Student: The target is a WXG100 family type VII secretion target from an unclassified Butyrivibrio: MADMTNVDAQRLRQTASKVSNLAGDLSNNVGKINDALGSLAKGWQSDVATKFLQNWQADQEALKEMIEQYMEVGNLMNELANDYEASENEVQGLIGKLKI

The starting antibody Fv is: VH: QVQLVQSGAEVKKPGSSVKVSCKASGGRFRKRAFSWVRQAPGQGLEWMGRILPIQGTTNYAQKFQGRVTITADESTSTAYMELSSLRSEDTAVYYCASGRYYDPGLFKGLDIWGQGTMVTVSS VL: DIQMTQSPSSLSASVGDRVTITCRASQGIGAQLAWYQQKPGKAPKLLIYDAFLLQTGVPSRFSGSGSGTDFTFTISSLQPEDIATYYCQQYRDSTWTFGGGTKVEIK

Where do they meet?

Tutor: On a helical surface running roughly from target S27 to K42 and from L53 to E79. All structures and binding changes here are computed, not measured. Antibody residues carry HC or LC, for heavy or light chain, and are numbered sequentially along each chain. Unlabelled residues are the target's. Each candidate is compared with the parent sequence, the best design so far, and its mutations are kept only if it improves on that.

Student: What about HC K31R/Y102R with LC G30T? HC K31 forms a salt bridge with E72, HC Y102 packs against E68 and M71, and LC G30 grazes D35.

Tutor: That candidate is predicted to bind far worse. Both arginines pair with E72 and the threonine rests on D35, but HC 102 leaves E68 and LC A31 loses its backbone hydrogen bond to D35. The added charge pairing may not repay those losses, though no single mutation can be blamed.

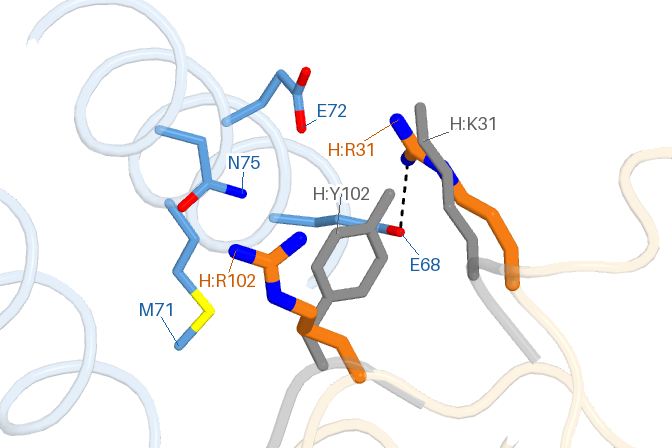
HC Y102R and K31R near target E68, M71, E72 and N75, with old side chains gray, new ones orange and target residues blue. The close-ups each come from a single predicted structure, whose polar contacts are dashed; a bond that most other predictions lack is treated as absent in the text.

Student: And LC Y49R? This framework tyrosine hydrogen-bonds to Q60 and E61.

Tutor: It is predicted to bind worse. The arginine and HC K108 both form salt bridges with E61, but LC 49 and LC L53 lose Q60, and LC D50 loses its bond to N34. The tyrosine probably helps seat its neighbors.

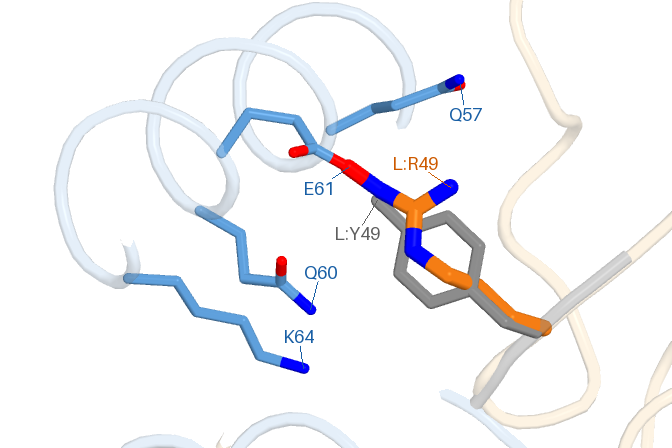
LC Y49R beside target Q57, Q60, E61 and K64.

Student: Next is HC D103Y with LC D50G/L53P. HC D103 hydrogen-bonds to S27 and touches M71, LC D50 bonds to N34 and pairs with K64, and LC L53 lies against Q57 and Q60.

Tutor: Predicted binding is far worse, with no reliable placement on the target. Removing polar anchors while putting glycine and proline into CDR-L2 could disturb both contacts and loop shape.

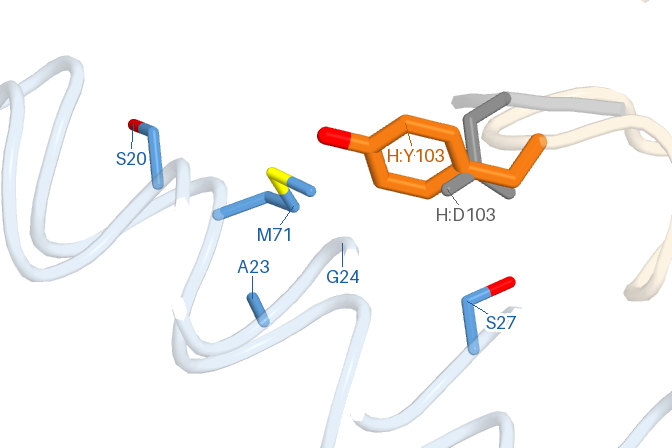
HC D103Y with target S20, A23, G24, S27 and M71.

Student: What does HC G105F do? The glycine only brushes S27 and K64.

Tutor: It is predicted to bind better, and becomes the parent sequence. The ring lies across S27, N28 and G31, and LC S67 picks up S39, although HC D103 leaves M71. Target G31 has no side chain, which likely leaves room for one from the antibody.

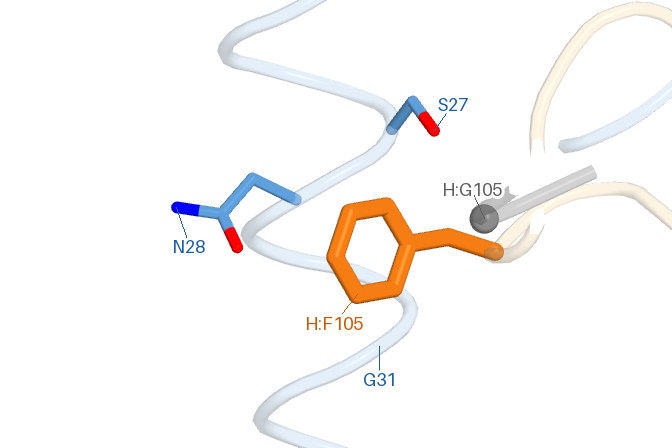
HC G105F beside target S27, N28 and G31.

Student: Suppose that ring on S27, N28 and G31 gives way to isoleucine, HC F105I?

Tutor: The candidate is predicted to bind worse. Isoleucine keeps S27 and N28 and adds a backbone hydrogen bond to K64, but misses G31, and LC S67 loses S39. A shorter side chain that branches near the backbone may fit less comfortably.

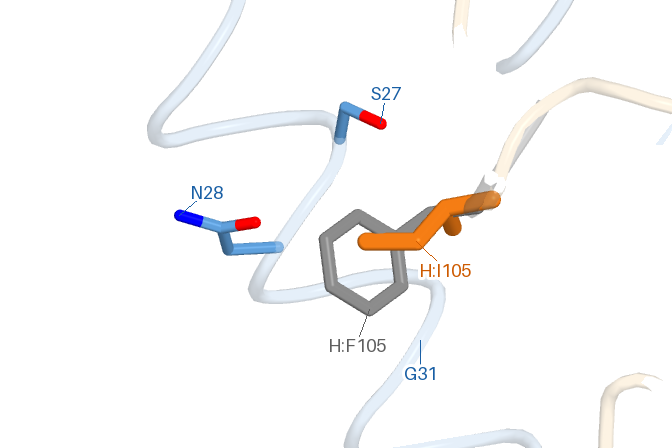
HC F105I beside target S27, N28 and G31.

Student: How about HC R30Y/R100K with LC L54Y? HC R30 pairs with E79, HC R100 with E65 and E68, and LC L54 bonds to Q57 through its backbone.

Tutor: This one is predicted to bind better, so all three mutations join HC G105F in the parent sequence. HC Y30 packs and hydrogen-bonds at E72, HC K100 packs and pairs with E68, and LC Y54 keeps the backbone bond. HC F105 slips off G31. Close packing on the glutamates may be worth more than the lost salt bridges, but the credit belongs to the set.

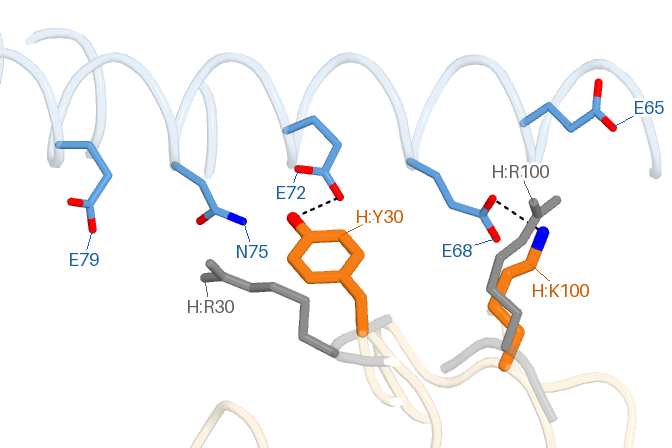
HC R100K and R30Y near target E65, E68, E72, N75 and E79.

Student: Then HC Y30W/Y102F with LC F52M? Both tyrosines now hydrogen-bond to E72, and LC F52 nestles among target N34, L37, G38, L53 and W56.

Tutor: Binding is predicted to be worse. The tryptophan finds no lasting contact, HC F102 keeps its packing but lacks the hydroxyl for E72, and the methionine reaches only N34 and L37. Either the lost hydrogen bonds or the emptier hydrophobic patch could be responsible.

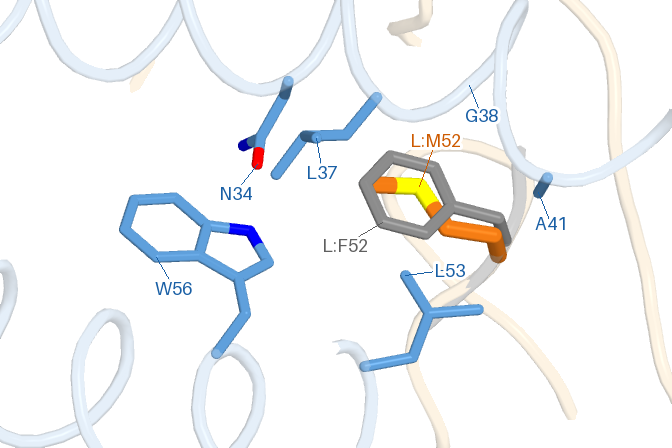
LC F52M among target N34, L37, G38, A41, L53 and W56.

Student: What of LC Y49L? In this parent, the tyrosine hydrogen-bonds to Q57 and Q60.

Tutor: It is predicted to bind far worse. Leucine makes no stable contact, and HC K100 stops packing on E68, although HC K108 pairs with it. Since arginine also falls short, the position seems to need tyrosine's particular combination of a rigid ring and a polar tip.

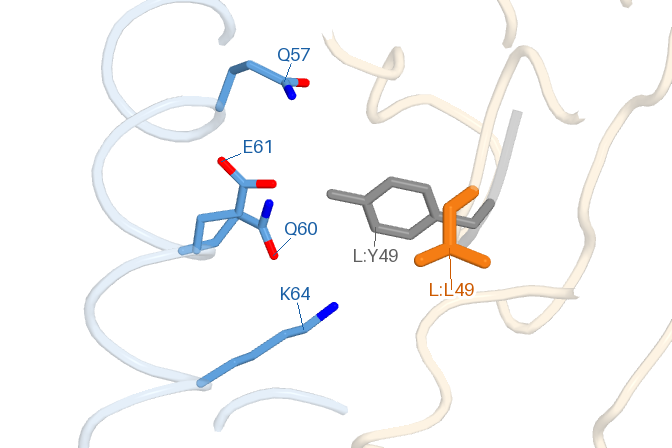
LC Y49L beside target Q57, Q60, E61 and K64.

Student: And HC F105Q, where the ring currently covers S27 and N28?

Tutor: It is predicted to bind about as well, so phenylalanine stays. Glutamine lies on S27 and G31. Aromaticity therefore seems unnecessary, and what both residues offer over isoleucine may be reach without branching next to the backbone.

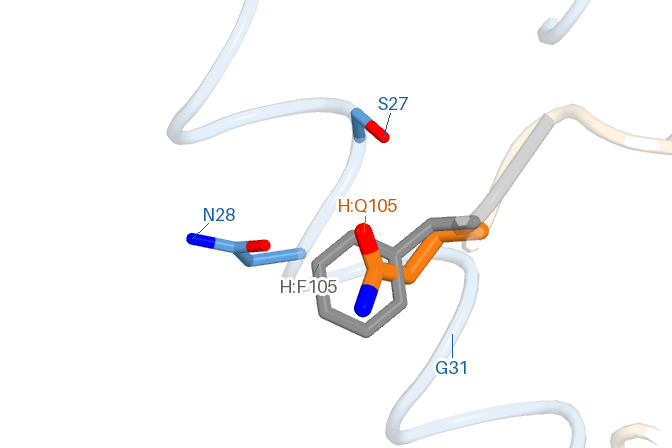
HC F105Q beside target S27, N28 and G31.

Student: Consider HC Y102H/F105D/L106I. HC Y102 contacts E68, M71 and E72, HC F105 covers S27 and N28, and HC L106 sits among S27, K64, I67 and M71.

Tutor: Together they are predicted to bind worse. Histidine retains only M71, aspartate touches S27, N28 and G31, and isoleucine trades M71 for E68. HC K100 gains a salt bridge to E65. Weaker coverage of M71 and E72 is a plausible cause, but the mutations' effects cannot be separated.

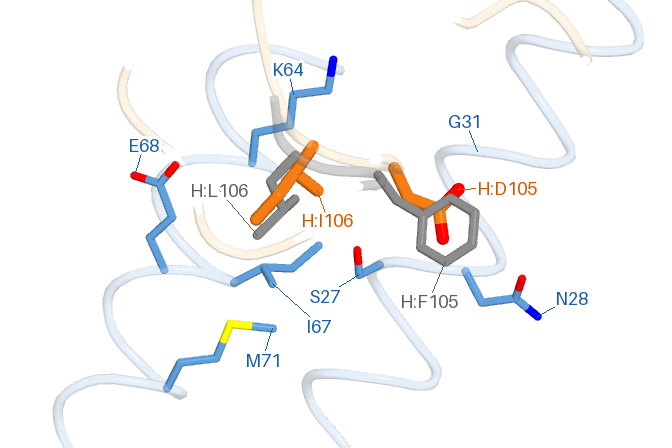
HC L106I and F105D with target S27, N28, G31, K64, I67, E68 and M71.

Student: What happens with LC A31K? The alanine packs against N34, and its backbone hydrogen-bonds to D35.

Tutor: The candidate is predicted to bind far worse. Lysine holds no steady contact despite the nearby aspartate, and the antibody shifts. HC F105 moves toward V30, G31 and K64, while packing on E68 and E72 is reduced. There is probably too little room here for a long side chain.

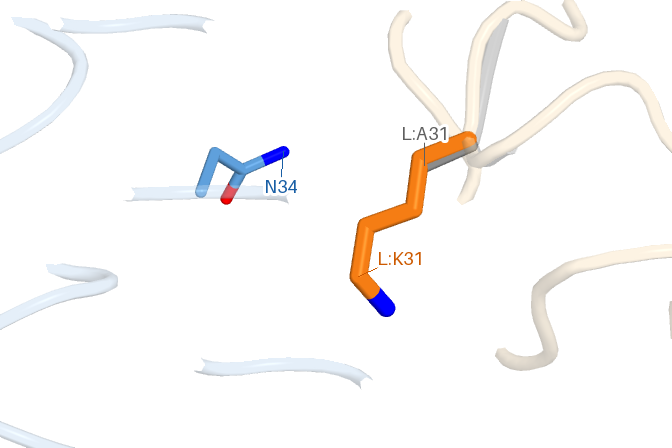
LC A31K near target N34, with the parent superimposed on the candidate's pose.

Student: How does HC Y102N with LC F52Y/L53I fare? HC Y102 spans E68, M71 and E72, LC F52 occupies the patch around L37 and W56, and LC L53 leans on Q57 and Q60.

Tutor: It is predicted to bind far worse, and no trustworthy arrangement emerges. Asparagine may be too short, or the added hydroxyl awkward among hydrophobic residues, but there are no dependable contacts to check that against.

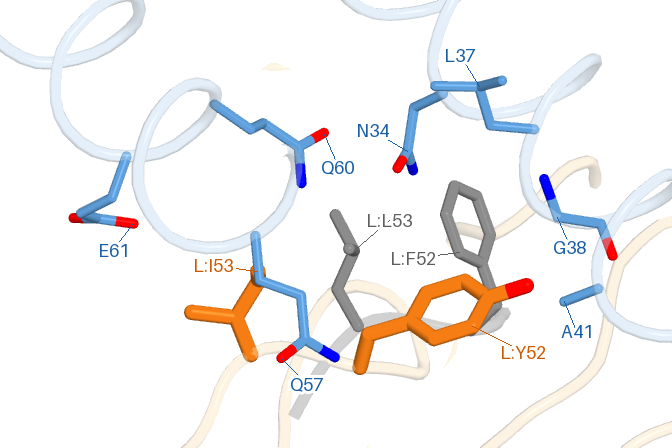
LC F52Y and L53I with target N34, L37, G38, A41, Q57, Q60 and E61.

Student: And HC L106Q/K108R with LC F52L? HC L106 reaches S27, K64, I67 and M71, HC K108 rests on K64, and LC F52 fills its patch.

Tutor: The prediction is far worse binding. Glutamine hydrogen-bonds to S27 and arginine pairs with E68, but HC 106 loses M71, LC L52 touches only L37, and LC Y49 lets go of Q57 and Q60. New polar contacts apparently fail to make up for those losses.

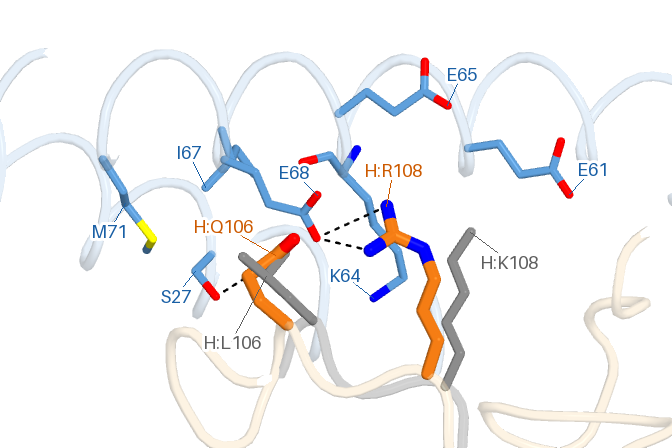
HC L106Q and K108R with target S27, E61, K64, E65, I67, E68 and M71.

Student: What about HC L106W with LC D50T/L53T? The heavy-chain leucine packs by I67 and M71, LC D50 engages N34 and K64, and LC L53 covers Q57 and Q60.

Tutor: This combination is predicted to bind far worse and has no convincing pose. Tryptophan could crowd the helices, and threonine cannot form a salt bridge with K64, though both explanations are conjecture.

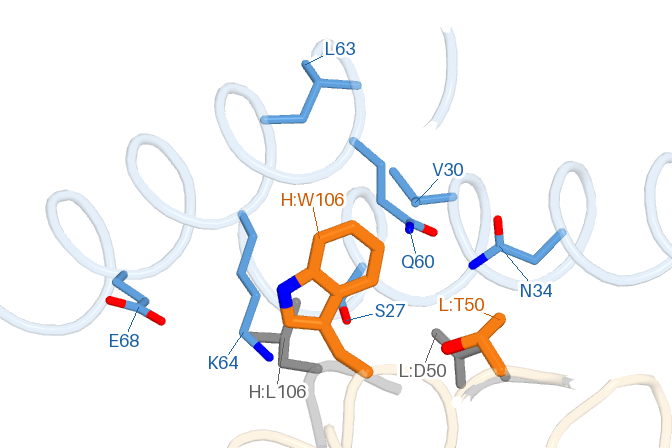
HC L106W and LC D50T with target S27, V30, N34, Q60, L63, K64 and E68.

Student: What if only that leucine on Q57 and Q60 changes, as LC L53Y?

Tutor: It is predicted to bind worse. The tyrosine keeps both glutamines and adds packing and hydrogen bonds with N34 and W56. However, LC Y49 loses its bonds to the glutamines, and LC F52 loses target L53. The larger ring seems to gain at its neighbors' expense.

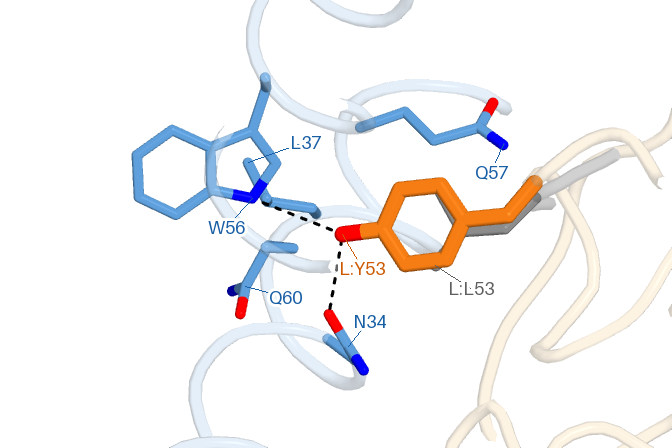
LC L53Y among target N34, L37, W56, Q57 and Q60.

Student: And LC Y54F? The tyrosine's backbone hydrogen-bonds to Q57.

Tutor: Predicted binding is essentially unchanged, and tyrosine stays. The same bond forms with phenylalanine, as it does with leucine, so the hydroxyl appears dispensable.

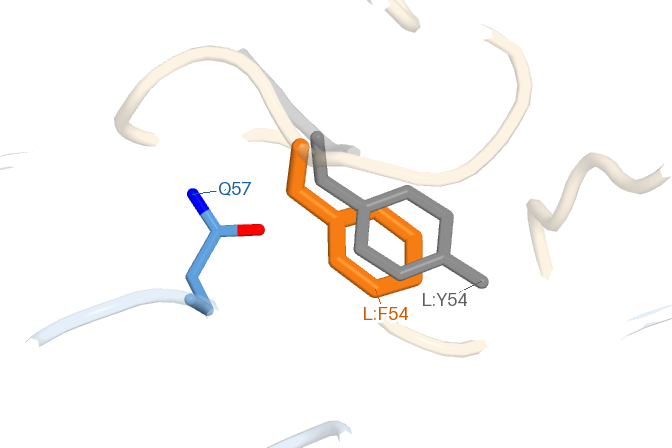
LC Y54F next to target Q57.

Student: What does HC D103Y do by itself? The aspartate hydrogen-bonds to S27.

Tutor: It is predicted to bind far worse. Tyrosine abandons S27 for M71, while HC L106 loses M71 and HC K100 its packing on E68. A new salt bridge from LC R92 to D35 does not compensate. The small aspartate likely positions CDR-H3, and its replacement may also help explain the earlier result with LC D50G/L53P.

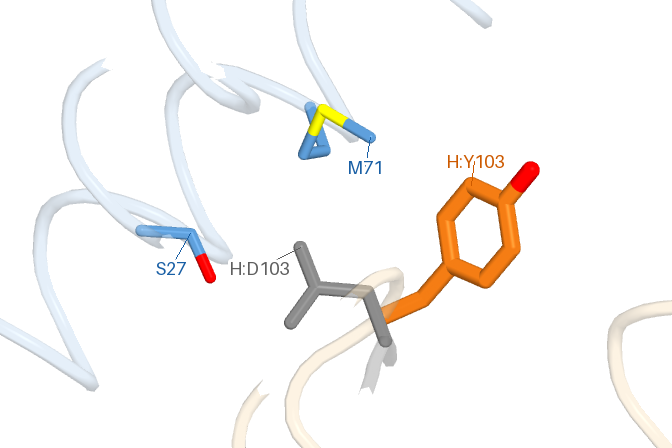
HC D103Y between target S27 and M71.

Student: Which design comes out best overall?

Tutor: The one carrying HC R30Y/R100K/G105F and LC L54Y. It is predicted to bind far better than the start, with moderate confidence in the modelled interface. Its sequence is: VH: QVQLVQSGAEVKKPGSSVKVSCKASGGRFYKRAFSWVRQAPGQGLEWMGRILPIQGTTNYAQKFQGRVTITADESTSTAYMELSSLRSEDTAVYYCASGKYYDPFLFKGLDIWGQGTMVTVSS VL: DIQMTQSPSSLSASVGDRVTITCRASQGIGAQLAWYQQKPGKAPKLLIYDAFLYQTGVPSRFSGSGSGTDFTFTISSLQPEDIATYYCQQYRDSTWTFGGGTKVEIK

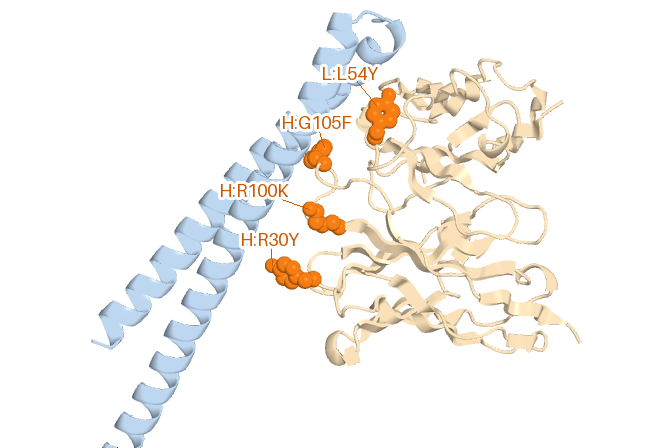
The final complex, with the target pale blue, the antibody pale orange and side chains that differ from the start as orange spheres.

Student: So what does this target want from a binder?

Tutor: The clearest evidence comes from single mutations. The predictions favor tyrosine at LC 49 for Q57 and Q60, a small residue at LC 31 against N34 and D35, leucine over tyrosine at LC 53, and aspartate at HC 103 for S27. At HC 105, phenylalanine or glutamine suits the surface near S27. LC 54 contributes through its backbone, as does framework LC G66 at G38.

Less firmly, since these positions change only in groups, they favor LC F52 in the L37 and W56 patch, LC D50 between N34 and K64, HC L106 on I67 and M71, HC K100 on E68, and tyrosines at HC 30 and 102 for E72. They disfavor bulk that displaces neighboring contacts, and new salt bridges gained at the cost of existing packing and hydrogen bonds.